Side-chain replacements in a minibinder against an Aspergillus ankyrin

Target, an ankyrin from Aspergillus: MANEPPRRRSLLELPAEILQHSLGFLDEEELRRIVRDVEDLASHAKEVIKLRFREKNTYTLSDEAAVLERRGGRLPDNVLPTNHLRHPCEVPFVRAPDTIAGIIRTNNLEILKVLVDAGLDLMSFSMGGWRLLGLALAWGNEAIARYLIEKMKPEDLLYGVCRVGRRGEPPNFLTLAAYYSADIFRRMWQRVRRLPNWQAQITEVARYQLCRHADALLAWDLAEDGVDIAVCVLPFLGRNAWHAAAESNDNMDFFEYLYGRIPEAINNGSAENGRTPLMIAASEQWHDRTNVIRWMLRHGADPAIEVGGRTAAWFASAAHNFQLASLLSSSSSPYSESLRG

Starting binder: MYDEATMKLLKLLKKFLSKEDIEEFIDSIENGTLFEVAEEVEDKIEDSEDDDKKGKQEAYKYINALQQMFMGFDPDPKEVAKAFKKNFKKLQ

The two are predicted to dock like this:
């Protein structure tokens, strides 16, 4: 083993300063690709990005904000939690992934961490009234949302996310999380639950939205802290927690929770159009609600109630759920009532 | 349909706003400009010489609930506007 041939010098044996100087000729998109794709150079590319941000603010937060505010904000339809809203918190088009909004849009958590380490203020960015966390939630980027929730001050999680209702109590990040995810809501709530007046930030709409996807554990934990999501009734629509659960909640333990809290409301018609929770479950086209409907029938949901001569079975047929419509029709029979017994 | 909540909001609006401002608000529901007009309406309520701060805050809460209904539920704008028009005539 004497006299081994001289080793080839690898690029990675160069001093960090030389590698970072060389990477300094790349644009932001090229640096991001190196961070993603070239493990041996990723730490050096991150350092270049950090230094550029500190020196020139090259992610151009102020320039982006000025452009975005002039054009207004619009989120693409497929990223809004409620993507059919005829409303106002439009996020402007993001031209390139080298913007802050572009980093959130493309779910690039590693670059976001670099910018935060470089001094990015999580509350100074605004795009059509949306802050970074609001965009992460609206675009469904859960990993970024969790990261931001842990890095933000708890007080900032109660900050208004758009101009809607600015005098009456605008939606805040906690309210927005209620639209998006029970798991994200719990993470935020654990951060804000020791702040004064956090309970007041849980509006009737937020309570309703939580009932669409909460489990019983979250409901019990909130009730122990003074927020009972089961006792919500939406203004104007007159929908209650049973309507919300029937619409989209898959957690059967949450239905047991409601049955223990408001069993008398299981057949209430909404003020909007008289529809019962069972009719709402029957109308669902995108998710199989059969187990929920069977449970509700066993717990006093009345399939014979009519609105305009139409029963839950009619709504199931209109939604093309024909096996479910058959189930609901047989449950309306006088013989079916006696057998339930 | 919607009658209780629309009547409640209309009574509050009538206290602070002109008839013309209320009609513009109602029209905004049907024509899809609610969110822009609601901001103007809230500013006009705030600037009202009536100093009923509790009444103003309650008006804002009902305006906010209406906006949040459109954000989260996609109601038929014509049916909502119809309820407002019907109940506004009753207050005239």
């Amino acid at each position: 083993m004497a006299n081994e041939p001289p080793r080839r010098r690898s690029l990675l044996e160069l001093p960090a300063e030389i590698l970072q100087h060389s990477l300094g000729f790349l644009d932001e998109e090229e640096l991001r690709r190196i961070v993603r794709d070239v493990e041996d150079l990723a730490s050096h590319a991150k350092e270049v990005i950090k230094l550029r941000f500190r020196e020139k603010n090259t992610y151009t937060l102020s320039d982006e904000a000025a452009v975005l505010e002039r054009r207004g904000g619009r989120l693409p339809d497929n990223v809004l939690p409620t993507n059919h809203l005829r409303h106002p918190c439009e996020v402007p088009f993001v031209r390139a992934p080298d913007t802050i909004a572009g980093i959130i849009r493309t779910n690039n958590l590693e670059i976001l961490k670099v910018l935060v380490d470089a001094g990015l203020d999580l509350m100074s960015f605004s795009m059509g009234g949306w802050r970074l966390l609001g965009l992460a939630l609206a675009w469904g980027n859960e990993a970024i949302a969790r990261y931001l929730i842990e890095k933000m001050k708890p007080e900032d999680l109660l900050y208004g996310v758009c101009r809607v209702g600015r005098r009456g109590e605008p939606p805040n990040f906690l309210t927005l999380a209620a639209y998006y995810s029970a798991d994200i809501f719990r993470r935020m709530w654990q951060r804000v639950r020791r702040l004064p007046n956090w309970q007041a930030q849980i509006t009737e709409v937020a309570r309703y939205q939580l009932c669409r996807h909460a489990d019983a554990l979250l409901a019990w934990d909130l009730a122990e802290d003074g927020v009972d999501i089961a006792v919500c009734v939406l203004p104007f629509l007159g929908r209650n927690a049973w309507h919300a659960a029937a619409e989209s909640n898959d957690n059967m333990d949450f239905f047991e929770y409601l049955y223990g809290r408001i069993p008398e409301a299981i057949n209430n018609g909404s003020a909007e159009n008289g529809r019962t929770p069972l009719m709402i479950a029957a109308s669902e086209q995108w998710h199989d609600r059969t187990n929920v409907i069977r449970w509700m029938l066993r717990h006093g949901a009345d399939p014979a109630i009519e609105v305009g001569g139409r029963t839950a079975a009619w709504f199931a047929s209109a939604a093309h759920n024909f096996q479910l419509a058959s189930l609901l029709s047989s449950s309306s029979s006088p013989y079916s009532e006696s057998l339930r017994g | 349909m919607y009658d209780e909540a629309t009547m409640k909001l209309l009574k509050l609006l009538k206290k602070f706003l002109s008839k013309e401002d209320i009609e513009e608000f109602i029209d905004s529901i049907e024509n899809g400009t609610l969110f822009e007009v609601a901001e103007e309406v809230e500013d006009k309520i705030e600037d009202s010489e009536d100093d009923d701060k509790k009444g103003k805050q309650e008006a804002y809460k009902y305006i906010n609930a209406l906006q949040q209904m459109f954000m989260g539920f996609d109601p038929d704008p014509k049916e909502v506007a119809k309820a407002f028009k019907k109940n506004f005539k009753k207050l005239q």

All structures and outcomes described here come from computational predictions, and none from measurement.

1. Once the E46L variant is adopted, the binder is predicted to bind the target more loosely. In the parent sequence, Glu46 on helix 3 lies against target Arg167 and forms a salt bridge with it. Leucine offers no charge to pair with an arginine, and the variant cannot be placed on the target with confidence. The salt bridge probably helps hold the binder in position, and Glu46 stays.

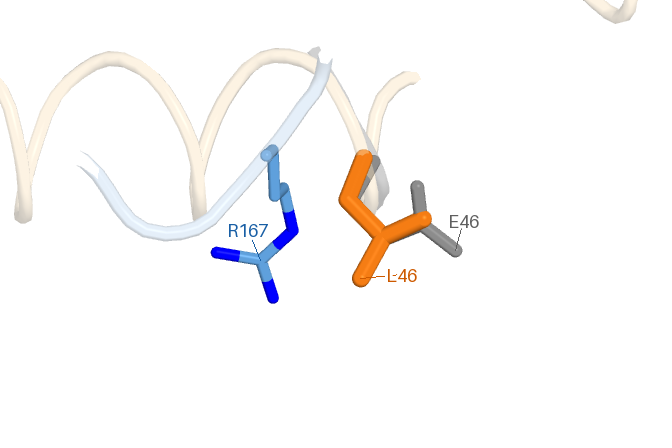
The E46L replacement is shown beside target Arg167, with the old side chain in gray, the new one in orange and the target in blue. Here and below, any dashes link polar atoms that lie close in one sampled model; the discussion ignores those that don't recur across predictions.

2. Carrying F35Y and L66Q, the binder is expected to attach far less firmly. Binder Phe35 touches target His87, Pro88 and Val164, while Leu66 on helix 4 rests against target Phe236. Both replacements bring polar groups into largely nonpolar contacts, and no reliable binding arrangement emerges. Burying an unpaired hydroxyl or amide is costly, so either could be responsible. Neither is kept.

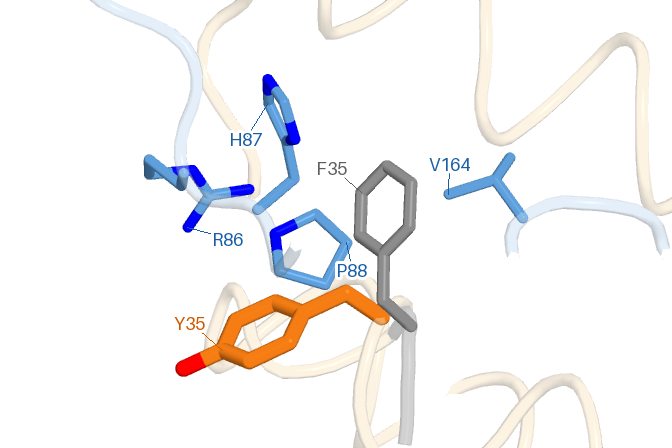
F35Y is shown near target Arg86, His87, Pro88 and Val164, with the variant superimposed on the parent's pose.

3. With A5F and D43S, predicted binding is greatly impaired relative to the parent sequence. Binder Ala5 sits against target Phe236, and binder Asp43 forms salt bridges with target Arg166 and Arg167. Phenylalanine may be too large for the first site, and serine gives up the charge at the second. The variant's position on the target is uncertain, the two effects cannot be separated, and both replacements are dropped.

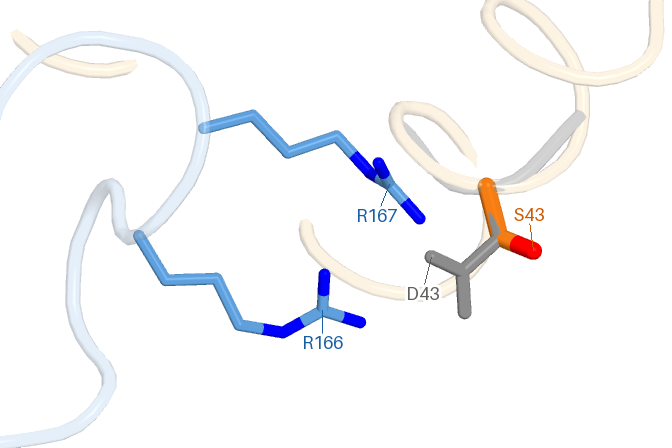
D43S is shown with target Arg166 and Arg167, with the variant overlaid on the parent's pose.

4. The Y60W variant is predicted to bind about as before. Tryptophan lies against target Arg167 as the binder's tyrosine does, and elsewhere binder Met71 gains a contact with target Leu80. Either aromatic ring can offer a flat face to an arginine, which may be why the larger one adds little. The parent sequence keeps Tyr60.

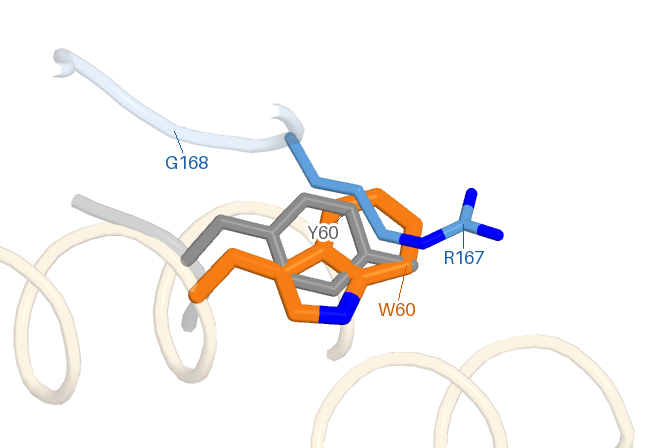
Y60W is shown next to target Arg167 and Gly168.

5. Carrying F35V, the binder is expected to attach with about equal firmness. Valine gives up the ring's contacts with target His87, Pro88 and Val164 and meets target Arg163 instead, while binder Ala65 loses touch with target Phe236. An aromatic ring therefore seems dispensable at position 35. With nothing gained, however, Phe35 remains.

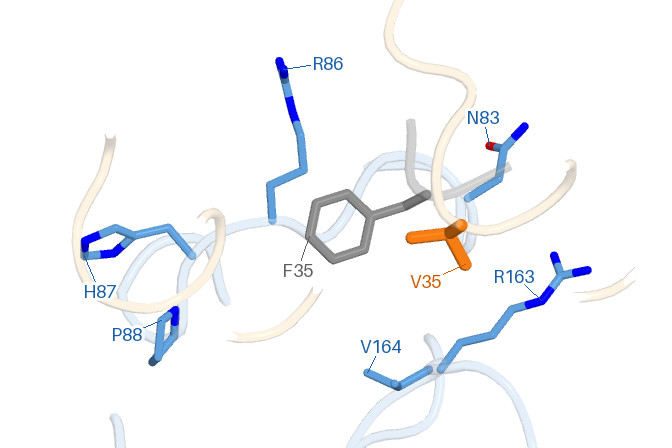
F35V is shown among target residues including His87, Pro88, Arg163 and Val164.

6. With D3S and M69I, the binder is improved in predicted binding over the parent sequence. Neither aspartate nor serine at binder position 3 makes a lasting target contact at this stage. On helix 4, Met69 touches target Phe236 and Leu237, whereas Ile69 touches Leu234 and Leu237, a nonpolar setting that suits a branched hydrocarbon.

Other contacts shift too: binder Leu9 reaches target Phe236 and binder Glu42 hydrogen-bonds to the backbone of target Arg167, while some, such as that of binder Phe35 with target Val164, disappear. Neither replacement can be credited alone, and both enter the parent sequence.

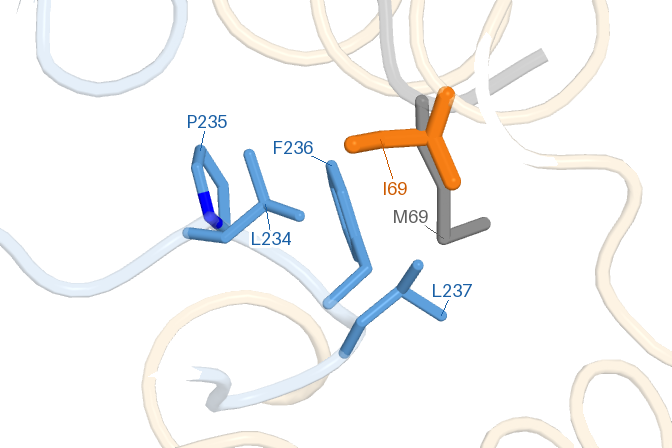
M69I is shown against target Leu234, Pro235, Phe236 and Leu237.

7. Once the G72W variant is adopted, the binder is predicted to bind more tightly. Gly72 on helix 4 has no side chain and no consistent contact with the target. Tryptophan reaches target Pro88 and Pro171 in the loops and Thr175, Leu176, Tyr179 and Val205 on the helices. Smaller changes accompany this, including a new hydrogen bond from binder Gln68 to the backbone of target Glu169. The likely source of the gain is that the large indole ring covers a mostly hydrophobic surface that glycine leaves unused. Trp72 is carried forward.

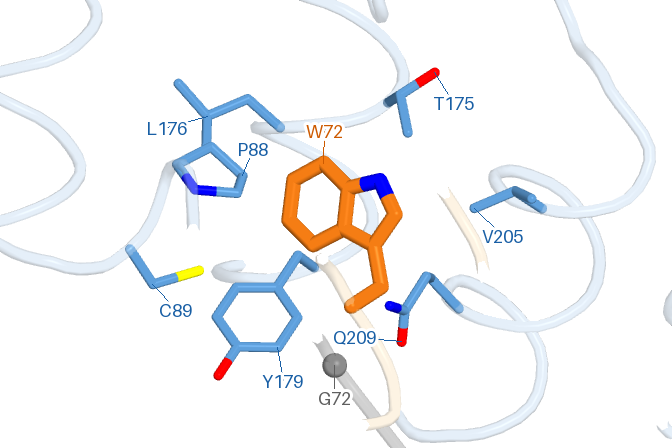
G72W is shown with target residues including Pro88, Thr175, Leu176, Tyr179 and Val205.

8. Carrying F73R, the binder is expected to attach much less firmly. Binder Phe73 nestles among target Val205, Tyr208, Gln209, Leu234 and Leu237. Arginine retains part of this packing, hydrogen-bonds to Gln209 and forms a salt bridge with target Glu247, but it also brings a positive charge close to target Arg212 and Arg239. Binder Asn64 and Gln68 lose their hydrogen bonds to the target backbone as well. Repulsion and reduced hydrophobic contact plausibly outweigh the new salt bridge, so a charge has to be judged against all its neighbours. Phe73 stays.

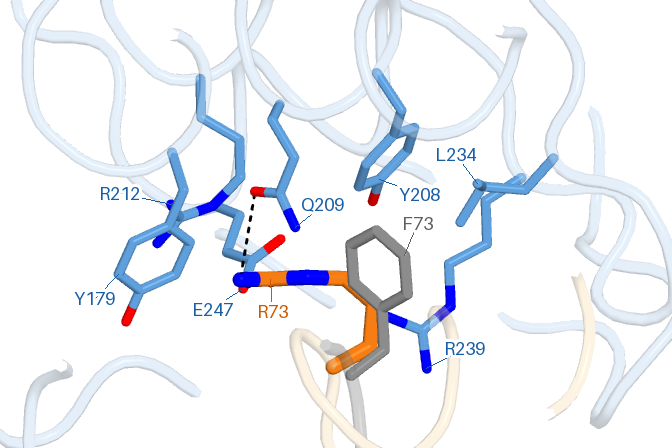
F73R is shown with target residues including Tyr208, Gln209, Arg212, Arg239 and Glu247.

9. With A65Y and V80Y, computed binding is severely impaired relative to the parent sequence. Binder Ala65 only grazes target Pro235 and Phe236, and Val80 on helix 5 only grazes target Leu237. The tyrosines make fuller contact, Tyr65 with target Val205, Pro235 and Phe236, and Tyr80 with Phe236 and Leu237. Yet the hydrogen bonds from binder Asn64 and Gln68 to the target backbone vanish. The added bulk may shift helix 4 on the target, although the part played by each ring is unknown. Both are discarded.

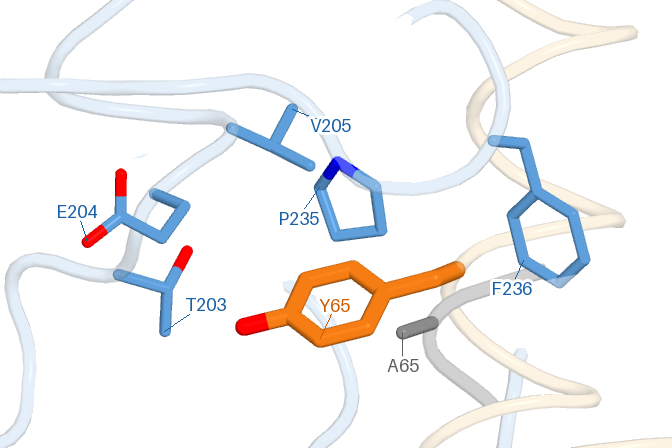
A65Y is shown near target Thr203, Glu204, Val205, Pro235 and Phe236.

10. The variant with N64H and E79Q is predicted to bind more loosely. Binder Asn64 hydrogen-bonds to the backbone of target Val164 and Glu169, and histidine keeps only the bond to Glu169. Binder residue 79 skims target Glu272 and Asn273 whether it is glutamate or glutamine. A compact amide may fit this loop better than an imidazole ring, but an effect of E79Q cannot be excluded. The parent sequence is retained.

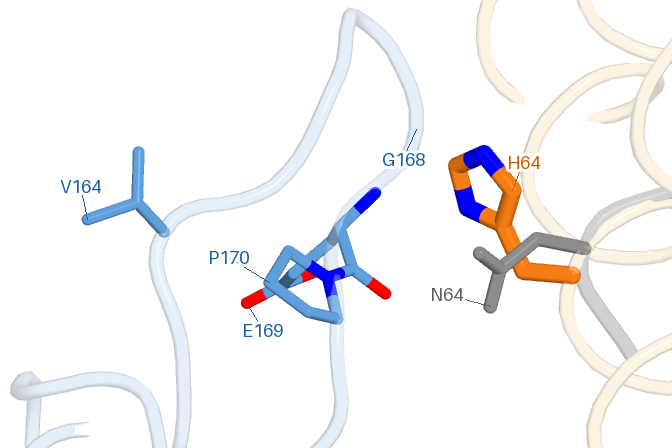
N64H is shown beside target Val164, Gly168, Glu169 and Pro170.

11. Carrying A65T, the binder is expected to attach more firmly. Threonine turns alanine's glancing contact with target Pro235 and Phe236 into close packing. A few contacts lapse elsewhere, among them that of binder Phe73 with target Leu237 and the hydrogen bond from binder Gln68 to target Glu169. A modest increase in size appears to fill a small gap, one that the tyrosine of variant 9 may overfill. Thr65 joins the parent sequence.

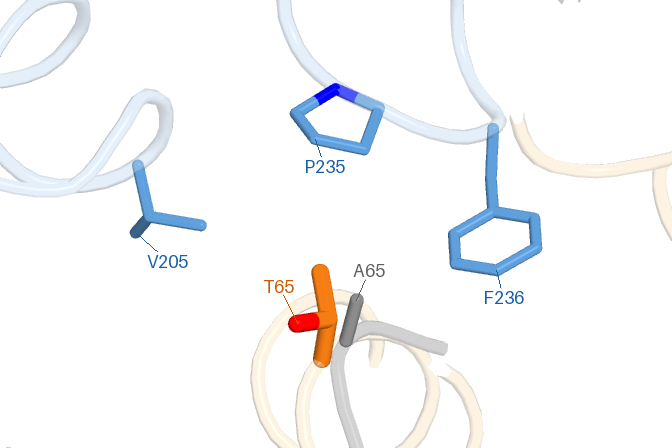
A65T is shown with target Val205, Pro235 and Phe236.

12. With Q68F, the binder is impaired in predicted binding relative to the parent sequence. Binder Gln68 lies against target Pro171. Phenylalanine preserves that contact and adds target Val164, while binder Phe35 loses target Pro88. These contacts do not clearly explain the decline, though a rigid ring may be harder to accommodate here than a flexible, polar chain. Gln68 is kept.

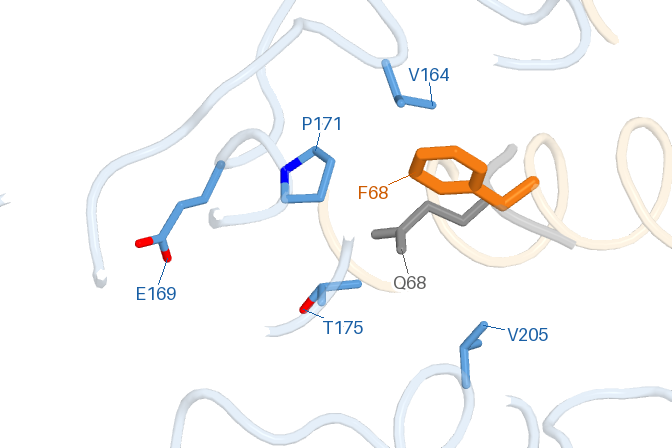
Q68F is shown among target Val164, Glu169, Pro171, Thr175 and Val205.

13. Once the E79D variant is adopted, the binder is predicted to bind much as before. Binder Glu79 scarcely reaches target Glu272, whereas aspartate settles against it. The replacement preserves the negative charge, and closer contact between acidic residues would offer little attraction. The parent sequence keeps Glu79.

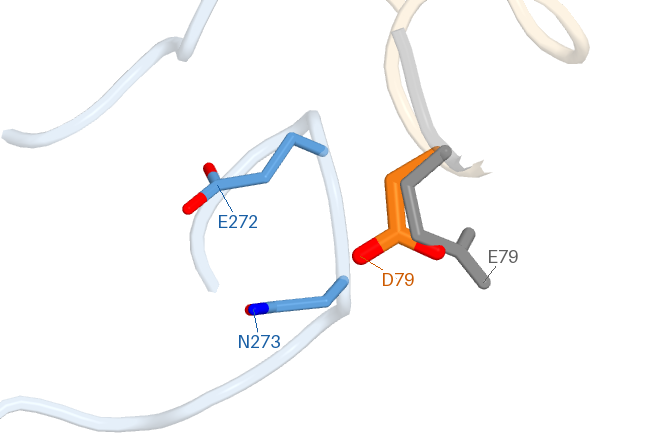
E79D is shown near target Glu272 and Asn273.

14. Carrying I69R, the binder is expected to attach far less firmly. Binder Ile69 sits against target Leu234 and Leu237, and with arginine in its place no dependable model of the complex is obtained. Leucines cannot compensate a charged group for the water it sheds on burial, which probably explains the loss. The replacement is rejected.

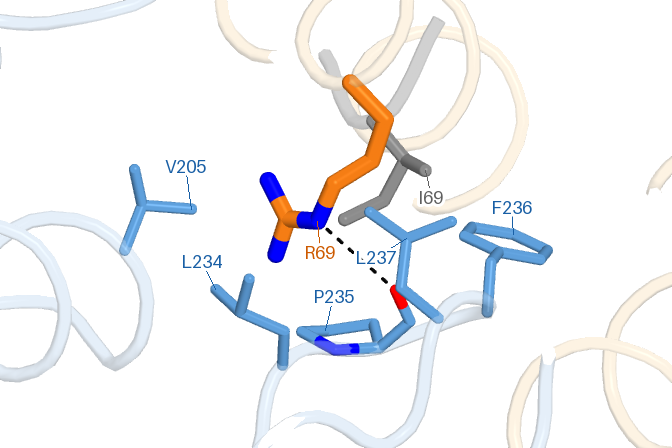
I69R is shown with target Val205 and the stretch from Leu234 to Leu237.

15. With E4K and I69M, predicted binding is essentially unchanged from the parent sequence. Binder position 4 has no persistent target contact with either charge. The restored methionine spreads across target Leu234, Pro235, Phe236 and Leu237, and binder Gln68 regains its hydrogen bond to target Glu169, without net benefit. Position 69 thus seems to accept either hydrophobic side chain. This raises the possibility that D3S contributes in variant 6, although the surrounding sequence now differs. Neither E4K nor I69M is carried forward.

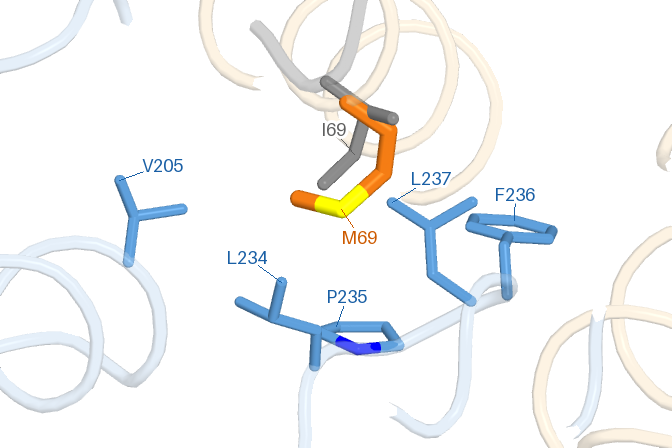
I69M is shown beside target Val205, Leu234, Pro235, Phe236 and Leu237.

16. The variant with S3F and L66W is predicted to bind far more loosely. In the current parent sequence, Ser3 touches target Phe236 and hydrogen-bonds to its backbone, whereas Phe3 makes no stable contact. Binder Trp66 still meets Phe236 as leucine does, and binder Glu42 loses its hydrogen bond to the backbone of target Arg167. The missing hydrogen bonds, crowding by tryptophan, or both could account for the result. Ser3 and Leu66 stay.

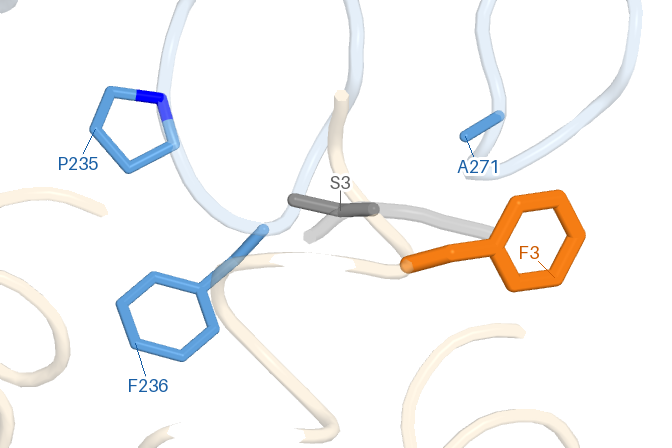
S3F is shown with target Pro235, Phe236 and Ala271.

The best design overall is variant 11, which carries D3S, A65T, M69I and G72W. It is predicted to bind far better than the starting binder, and its interface is modelled with confidence.

Final binder: MYSEATMKLLKLLKKFLSKEDIEEFIDSIENGTLFEVAEEVEDKIEDSEDDDKKGKQEAYKYINTLQQIFMWFDPDPKEVAKAFKKNFKKLQ

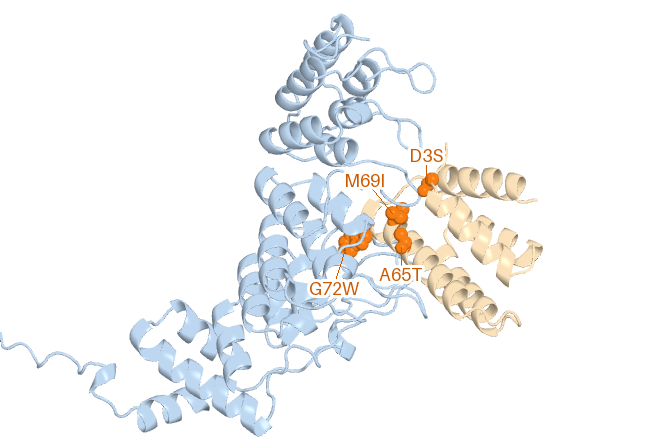
The whole final complex is shown with the target in pale blue, the binder in pale orange and the side chains that differ from the start as orange spheres.

Against this target, the predictions favor a binder whose helix 4 presents hydrophobic side chains sized to their sites. Position 72 benefits from a large ring, with tryptophan lying against target Leu176 and Tyr179 in the final model. Phe73 suits the surface formed by target Val205, Tyr208, Gln209 and Leu234, and position 69 takes isoleucine or methionine against target Leu234 and Leu237. At position 65, the small step up to threonine is favored beside target Pro235 and Phe236. Binder Ala5, Leu9, Tyr62, Leu66 and Phe84 also gather around Phe236, and binder Ser3 hydrogen-bonds to its backbone.

Along the target loop from Arg163 to Arg167, the predictions favor polar partners. Binder Glu39, Asp43 and Glu46 pair with its arginines, though only Glu46 is tested alone, and binder Glu42 and Asn64 hydrogen-bond to its backbone. Binder positions 35, 60 and 79 are more permissive, tolerating valine, tryptophan and aspartate respectively.

The predictions disfavor arginine at binder positions 69 and 73, leucine in place of the acid at 46, and phenylalanine at 68. Large aromatic replacements around target Phe236 also look risky, although that evidence comes entirely from paired replacements. Extra bulk is best placed where the target leaves nonpolar surface uncovered and existing polar contacts can survive.